Side-chain substitutions in an antibody Fv against a histidine kinase

The starting design is an antibody Fv that sits, mostly by its heavy chain, on a largely helical face of a Bacteroidota histidine kinase (possibly one domain of it).

Target: MNEKPNLDYIQKISGGDQAFEEKLLAVIRKEIVVEIDEYQENMKELLLDKASENIHKLKHKISILGLEKGYKIAVEFEEELKRGDFCHKEQFDEILKNILTFINES

Starting design: VH: QVQLQQSGPELVRPGVSVKISCKGSGYTFTDYFMHWVKQSHAESLEWIGVILPGLGMANYNQKFKDKATMTVDISSSTAYLELARLTSEDSAIYYCARDPILERYSDYWGQGTLVTVSS VL: DIVMTQTPKFLLVSAGDKVTITCKASQSISNYLTWYQQKPGQSPKLLIYYASNRFAGVPDRFTGSGYGTDFTFTISTVQAEDLAVYFCQQSILNPLTFGGGTKVEIK

A model of the two together, with the target as the first chain:
Amino acid sequence: MNEKPNLDYIQKISGGDQAFEEKLLAVIRKEIVVEIDEYQENMKELLLDKASENIHKLKHKISILGLEKGYKIAVEFEEELKRGDFCHKEQFDEILKNILTFINES
Amino acid sequence: QVQLQQSGPELVRPGVSVKISCKGSGYTFTDYFMHWVKQSHAESLEWIGVILPGLGMANYNQKFKDKATMTVDISSSTAYLELARLTSEDSAIYYCARDPILERYSDYWGQGTLVTVSS
Amino acid sequence: DIVMTQTPKFLLVSAGDKVTITCKASQSISNYLTWYQQKPGQSPKLLIYYASNRFAGVPDRFTGSGYGTDFTFTISTVQAEDLAVYFCQQSILNPLTFGGGTKVEIK
């Protein structure tokens, strides 16, 4: 995956309001950790409908963190899980790993 | 199919508050940001702010920060705009407009709510 | 705030004429420029996003172009149903701001 998580979109929707930007990033960090944990648990238990719902929430945070290609992979993987297909699982899990690294370092 | 249905017109006296609603249907409410826009006359559109229903956060145009309060009720897929301490300058049509999370444009608008402030 | 200067304010044209509307931003907005149409008694409707992309269902007589500060919106052959006020809007910085509108009337 050549793209990296970044704050460009968060900065744009914050429109130069740094206090709002910081609050928005804090909310995303808090929620994304919980949502990733839920996704991983649902996948471990093969609760694919619930895992698909987790991906639905995660894909929006993926896009907000500037991952346009990652968003497309998430959309495809969400639909795959509804059919019991796992084609994009490894790519999606890599995206989540990169996001966790990014939010821990920033 | 996608609809943003706003509450009906308001005729109010100066100094009171009004709360207008915008109910979204035909889509997943939390997949979109909701903007509010004031139209004072045919050639005057002003952005009030945006609320992010999935995150429970709002960002306001500084001009409206002490005038407007945006909220959502996710369970009813409804956004609200409350306008405080109304004056004649607040008489306008108020629109809600949704913005896909990935994009930076409003693809659907509500029909507008006329607010008239008279003595 | 980014000021969006929209010209002209008013156009009276005949059906079949070409309509050209310009929008100038007080600072660069990249391609974060949207064109809306507002017919009498209606709410605004999306026509063009990111300066040049037509929204779904928008006829190809409507086009947009530009980048940075100078943007153009064109109706190649205006029709009677195109009677409306047209607005540009920037979406790169808060507060989001609109042009002053262009009223297009058909003879």
């Amino acid at each position: 995956m050549n793209e990296k998580p970044n704050l460009d979109y968060i900065q744009k929707i914050s429109g130069g309001d740094q206090a709002f930007e910081e609050k928005l990033l804090a909310v995303i960090r808090k929620e994304i950790v919980v949502e990733i944990d839920e996704y991983q648990e649902n996948m471990k238990e093969l609760l694919l409908d619930k895992a698909s719902e987790n991906i639905h929430k995660l894909k929006h945070k993926i896009s907000i963190l500037g991952l346009e290609k990652g968003y497309k992979i998430a959309v495809e993987f969400e639909e795959e899980l509804k059919r019991g297909d796992f084609c994009h699982k490894e790519q999606f899990d890599e995206i989540l790993k990169n996001i966790l690294t990014f939010i821990n370092e920033s | 199919q996608v609809q943003l249905q706003q509450s009906g017109p308001e005729l109010v006296r100066p100094g009171v508050s009004v709360k207008i609603s915008c109910k979204g249907s035909g889509y997943t409410f939390t997949d979109y940001f909701m903007h509010w826009v004031k139209q004072s006359h045919a050639e005057s559109l002003e952005w009030i702010g945006v609320i992010l229903p999935g995150l429970g956060m709002a960002n306001y145009n500084q001009k409206f920060k002490d005038k407007a309060t945006m909220t959502v009720d996710i369970s009813s897929s409804t956004a609200y705009l409350e306008l405080a301490r109304l004056t004649s300058e607040d008489s306008a049509i108020y629109y809600c407009a949704r913005d896909p999370i990935l994009e930076r444009y409003s693809d659907y608008w509500g029909q507008g709510t006329l607010v008239t402030v008279s003595s | 705030d980014i000021v969006m200067t929209q010209t002209p304010k008013f156009l009276l044209v005949s059906a079949g004429d070409k309509v050209t509307i310009t929008c100038k931003a007080s600072q660069s907005i990249s391609n974060y420029l949207t064109w809306y149409q507002q017919k009498p008694g209606q709410s605004p409707k999306l026509l063009i996003y990111y300066a040049s992309n037509r929204f779904a269902g928008v006829p190809d007589r409507f086009t947009g172009s530009g980048y940075g500060t100078d943007f153009t919106f064109t109706i190649s052959t205006v029709q009677a149903e195109d009677l409306a006020v047209y607005f540009c809007q920037q979406s790169i910085l808060n507060p989001l701001t609109f042009g002053g509108g262009t009223k297009v009337e058909i003879k």

All structures and binding outcomes here are computed, not measured. Binder residues carry H: or L: and are numbered sequentially along each chain; target residues have no prefix. The baseline is the best design so far.

At the start, H:M57 in CDR-H2 lies across F20, K23, L24 and V27, and H:F33 rests on I13. H:D31 hydrogen-bonds to H60, CDR-H3 reaches Y9, K12, H60 and S63, and L:N94 meets the loop at G15.

One would expect H:F33->S to bind more tightly than the start. The CDR-H1 serine only grazes Y9 and I13, but H:V50 now packs against I13 and H:D31 gains a hydrogen bond to Y71. Removing the ring may let neighboring residues settle closer. This becomes the baseline.

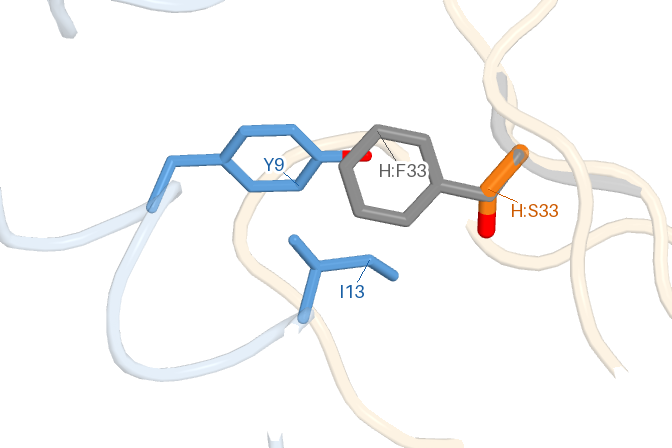
H:F33->S near Y9 and I13, with the old binder overlaid on the new pose (old side chain gray, new orange, target blue). Each close-up shows one of several predicted models, with close polar atoms joined by dashes; the discussion ignores those that don't recur across predictions.

For L:N94->V, the predicted effect on binding is about nil. Asparagine's hydrogen bonds with the S14 and G15 backbone give way to valine packing along I13, S14 and G15, apparently an even trade. The baseline stays.

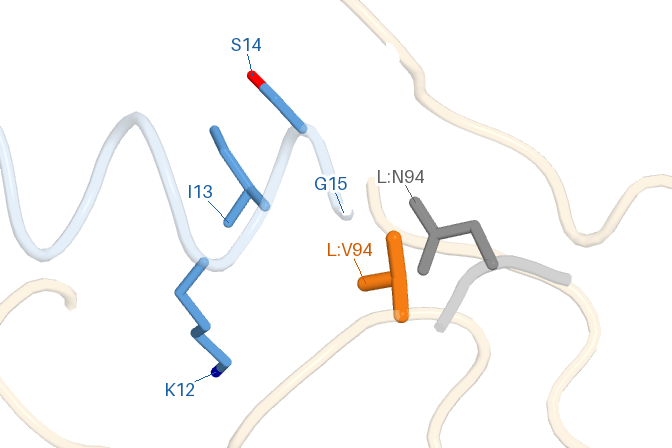
L:N94->V beside K12, I13, S14 and G15.

H:L55->F is modelled to associate more readily than the baseline. Leucine touches I28 and I64; phenylalanine keeps both and adds L24, probably filling this hydrophobic patch better. It is kept.

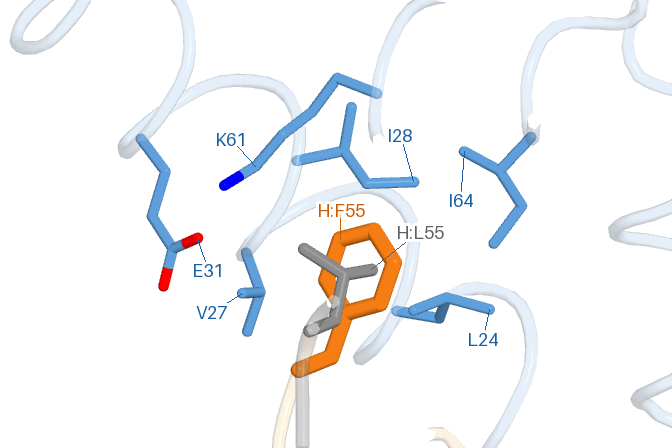
H:L55->F among L24, I28 and I64.

With H:L52->N/H:R104->N/L:Y32->Q/L:N94->D, one would expect far weaker binding. The original residues touch L24 (H:L52), K12 (H:R104 and L:Y32) and S14 and G15 (L:N94). The variant has no reliable pose, so its contacts are unknown. A polar amide facing L24 is a plausible cost, but no substitution can be singled out, and all are dropped.

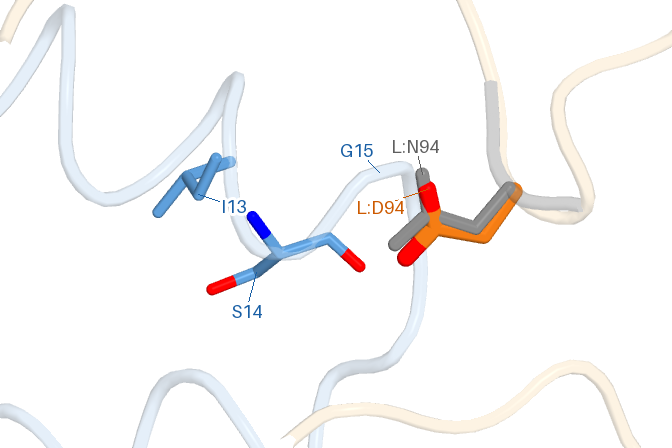
L:N94->D overlaid on the earlier pose, near I13, S14 and G15.

The computed effect of H:G54->M/H:M57->L is favorable. Methionine reaches H60, where glycine makes no lasting contact, while leucine covers the same F20, K23, L24 and V27 as before. The added packing is the likelier cause, though neither is tested alone. Both carry forward.

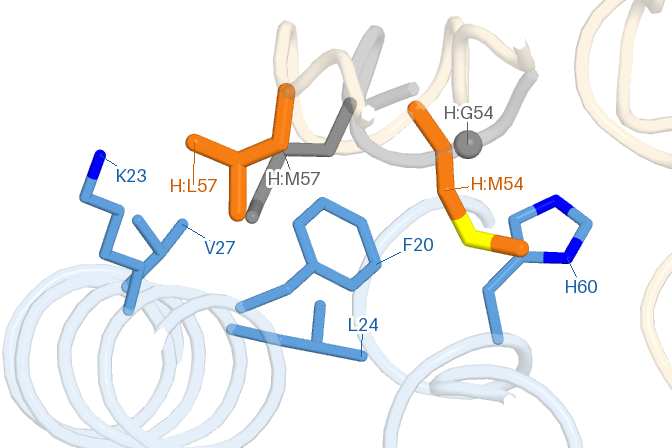
H:G54->M/H:M57->L with F20, K23, L24, V27 and H60.

H:F55->L/H:L57->M/H:A58->N/L:N94->S is predicted to associate far less readily. It removes the ring lying against L24, V27, I28, K61 and I64 and alters residues beside F20 and G15. Losing that ring probably hurts, but this design cannot be placed with confidence, leaving the size of the drop unexplained. The baseline stands.

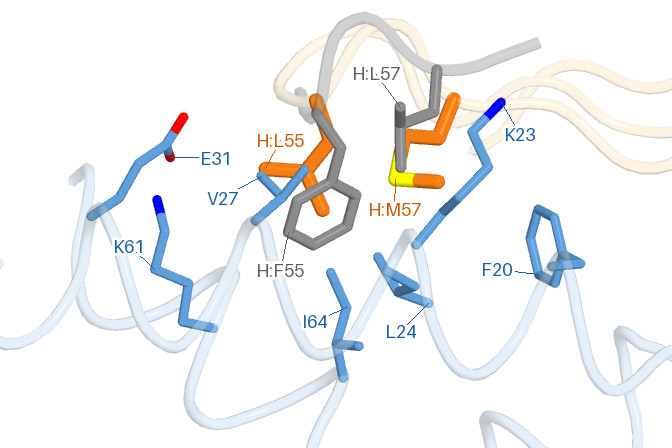
H:F55->L/H:L57->M with F20, L24, V27 and I64.

H:T30->N/H:L102->I/L:Y32->L/L:Y50->W would be expected to bind more weakly. Both light-chain tyrosines engage K12, one by packing and one by a hydrogen bond, and neither replacement does. H:I102 keeps Y9 and S63 but loses I64 and a backbone hydrogen bond to K12. Releasing that lysine may be the cost, and the design is set aside.

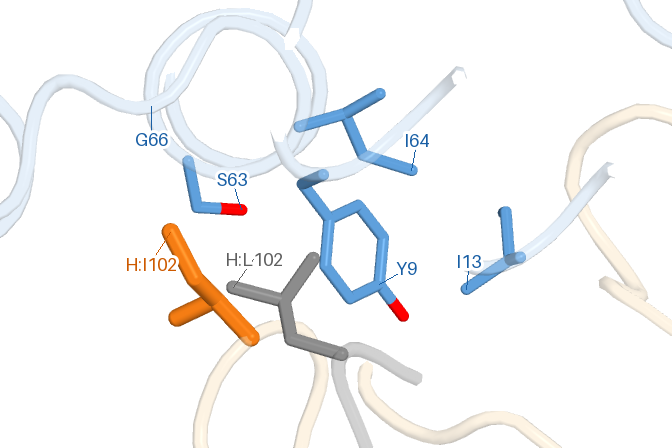
H:L102->I near Y9, S63 and I64.

For L:I92->Y/L:L93->I, the predicted effect is strongly unfavorable. Both old side chains just brush the loop around G15; isoleucine now packs there, while tyrosine finds no steady partner. Elsewhere, H:L52 loses F20 and H:F55 loses V27, but other contacts form, so the large drop is not well explained. The baseline is unchanged.

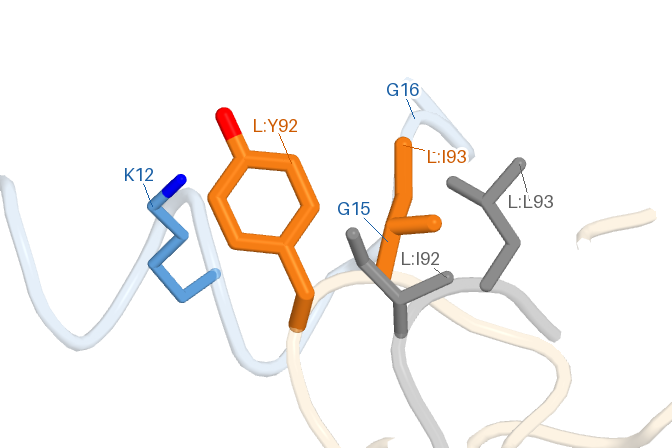
L:I92->Y/L:L93->I beside K12, G15 and G16.

H:S33->L/L:I92->Y/L:L93->I is modelled to associate more readily than the baseline. The pose shifts, and L:Y92 and L:I93 both lie against K12, whose long aliphatic stem suits them. Only H:L33 separates this from the previous design, so it accounts for the reversal. It merely grazes Y9, where serine has no steady contact, so it probably acts through how the Fv sits. All three are kept.

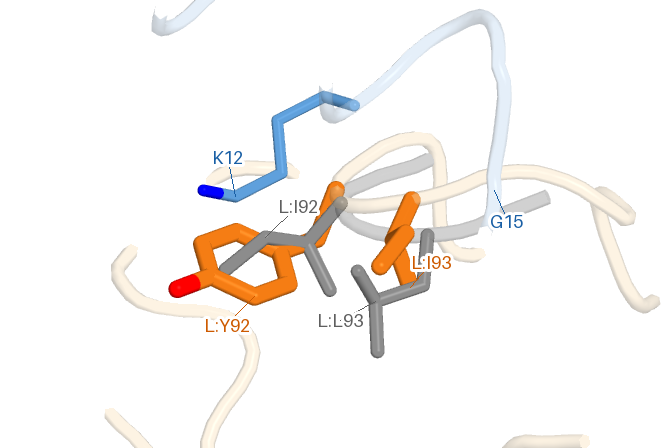
L:I92->Y/L:L93->I near K12 and G15, with the old binder overlaid on the new pose.

One would expect H:P53->V/H:D99->Q/H:L102->S/L:N94->V to bind more tightly. H:S102 trades leucine's contacts with Y9, S63 and E68 for Y71. L:V94 keeps the main-chain hydrogen bond with K12, loses the one to I13, and packs against I13 and S14. H:V53, like the proline, has no steady contact, and H:Q99 only skims Y9. Credit cannot be divided, and the whole set enters the baseline.

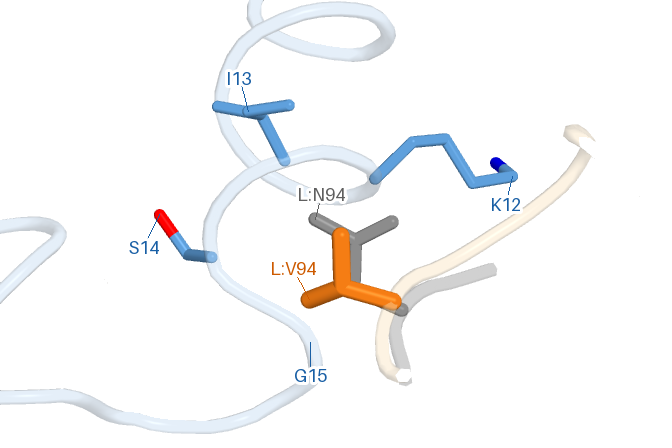
L:N94->V with K12, I13, S14 and G15.

The computed effect of H:D31->N/H:L52->I/H:N59->P/H:S102->T is unfavorable. Proline cannot donate asparagine's hydrogen bonds to the I13 and S14 backbone, and H:N31 holds H60 but not H56. H:I52 swaps F20 for I13, while H:T102 stays on Y71. The lost hydrogen bonds are the likely cost, and nothing is kept.

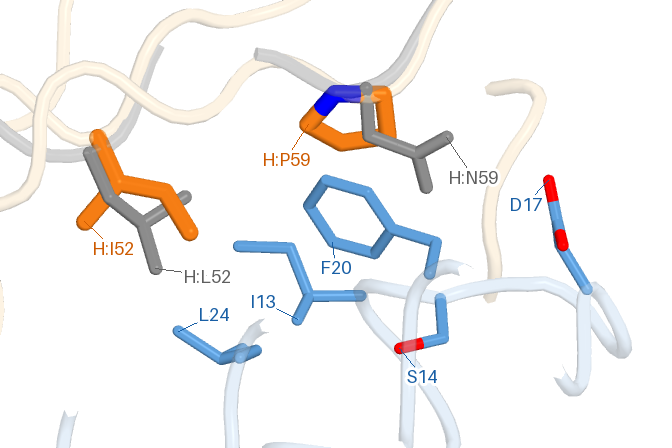
H:L52->I/H:N59->P near I13, S14, F20 and L24.

L:I93->Y/L:V94->S is predicted to associate about as readily as the baseline. Tyrosine retains K12 and G15 and adds a hydrogen bond to the G16 backbone. Serine replaces valine's packing with hydrogen bonds to the K12 and I13 backbone. These may only repay the cost of displacing water. The baseline stays.

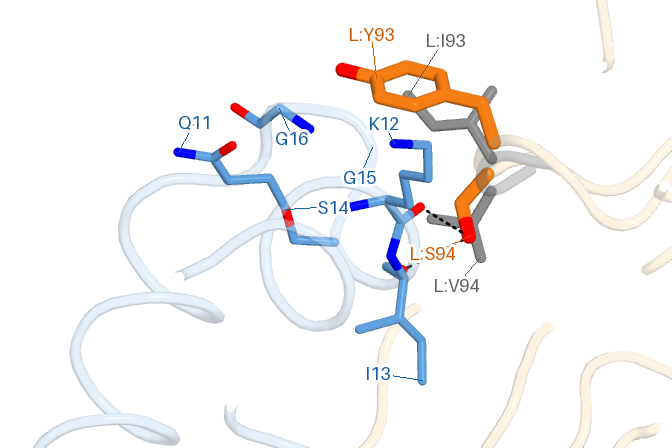
L:I93->Y/L:V94->S along Q11 to G16.

With H:T30->I/H:F55->H/H:N59->G/L:Y92->Q, one would expect much weaker binding. Histidine keeps V27 and hydrogen-bonds to E31 but gives up L24, I28, K61 and I64, suggesting a polar ring suits this patch poorly. Glycine forfeits the bonds to I13 and S14, H:I30 loses a faint touch on H60, and L:Q92 hydrogen-bonds to K12. The set is discarded.

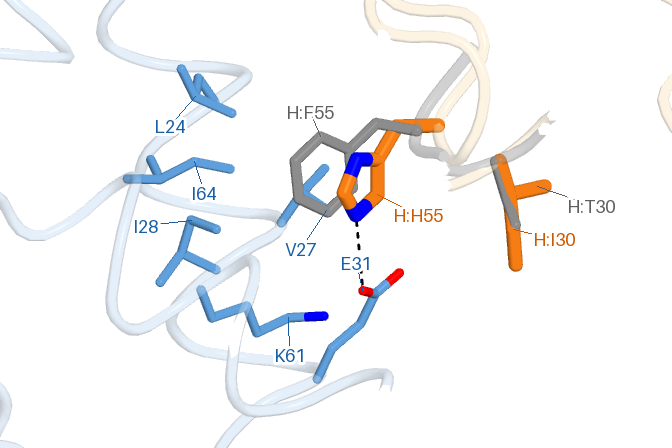
H:T30->I/H:F55->H with L24, V27, I28, E31, K61 and I64.

For L:Y92->Q alone, the predicted effect is essentially neutral. Glutamine lies against K12 as tyrosine does, which points to the heavy-chain substitutions as the previous design's problem. Tyrosine stays.

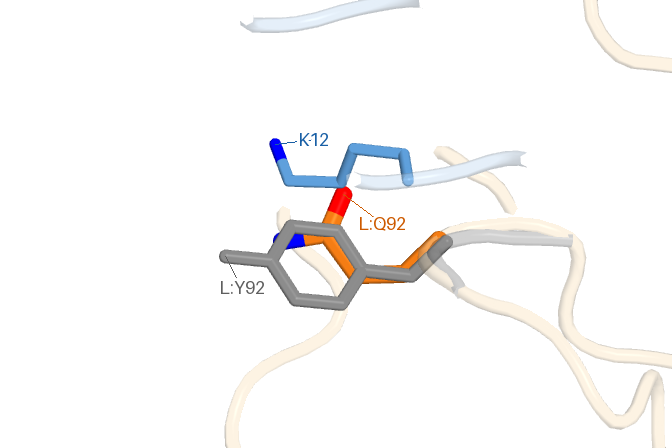
L:Y92->Q beside K12.

H:A58->F is modelled to associate about as readily as the baseline. Like alanine, the ring only brushes F20. H:L57 gains contact with F20 while H:K65 loses its salt bridge to D17, and these may cancel. Alanine is retained.

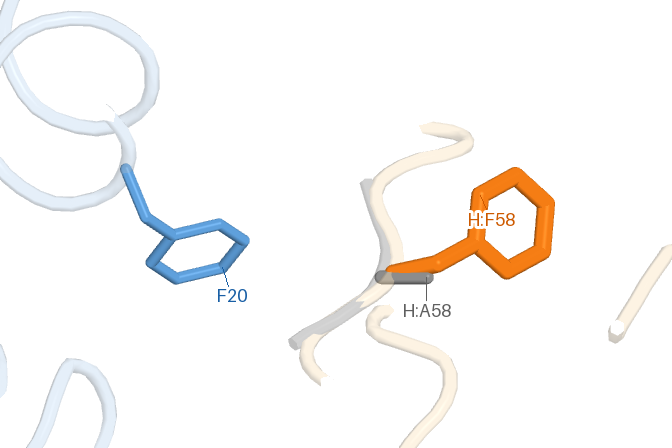
H:A58->F beside F20.

The best design overall is the one completed by H:P53->V/H:D99->Q/H:L102->S/L:N94->V, which also carries H:L33, H:M54, H:F55, H:L57, L:Y92 and L:I93. It is predicted to bind far better than the start, with a confidently modelled interface.

Final design: VH: QVQLQQSGPELVRPGVSVKISCKGSGYTFTDYLMHWVKQSHAESLEWIGVILVMFGLANYNQKFKDKATMTVDISSSTAYLELARLTSEDSAIYYCARQPISERYSDYWGQGTLVTVSS VL: DIVMTQTPKFLLVSAGDKVTITCKASQSISNYLTWYQQKPGQSPKLLIYYASNRFAGVPDRFTGSGYGTDFTFTISTVQAEDLAVYFCQQSYIVPLTFGGGTKVEIK

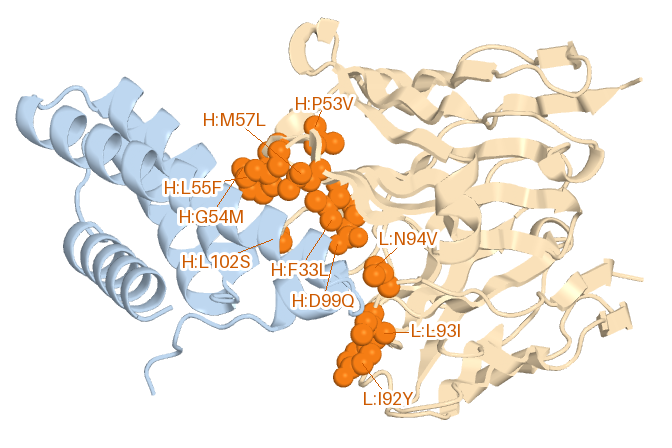
The final complex, with the target pale blue, the binder pale orange and side chains that differ from the start as orange spheres.

The predictions favor a hydrophobic CDR-H2. The clearest preference is phenylalanine at H:55 against L24, I28 and I64, accompanied by leucines at H:52 and H:57 near L24 and methionine at H:54 on H60. Around that core they favor keeping polar anchors: H:D31 on H56 and H60, and H:N59 on the I13 and S14 backbone. The final model also has H:I101 on Y9, H60 and I64, and salt bridges from H:K65 to D17 and H:R104 to D8, though none is tested alone.

CDR-L3 does best lying along K12 to G15, a fit that appears to depend on leucine at H:33. Once there it is tolerant, taking tyrosine or glutamine at L:92 and either packing or hydrogen bonding at L:94. Judging mostly from combined substitutions, avoid a smaller or polar residue at H:55, proline or glycine at H:59, and stripping away the side chains that hold K12.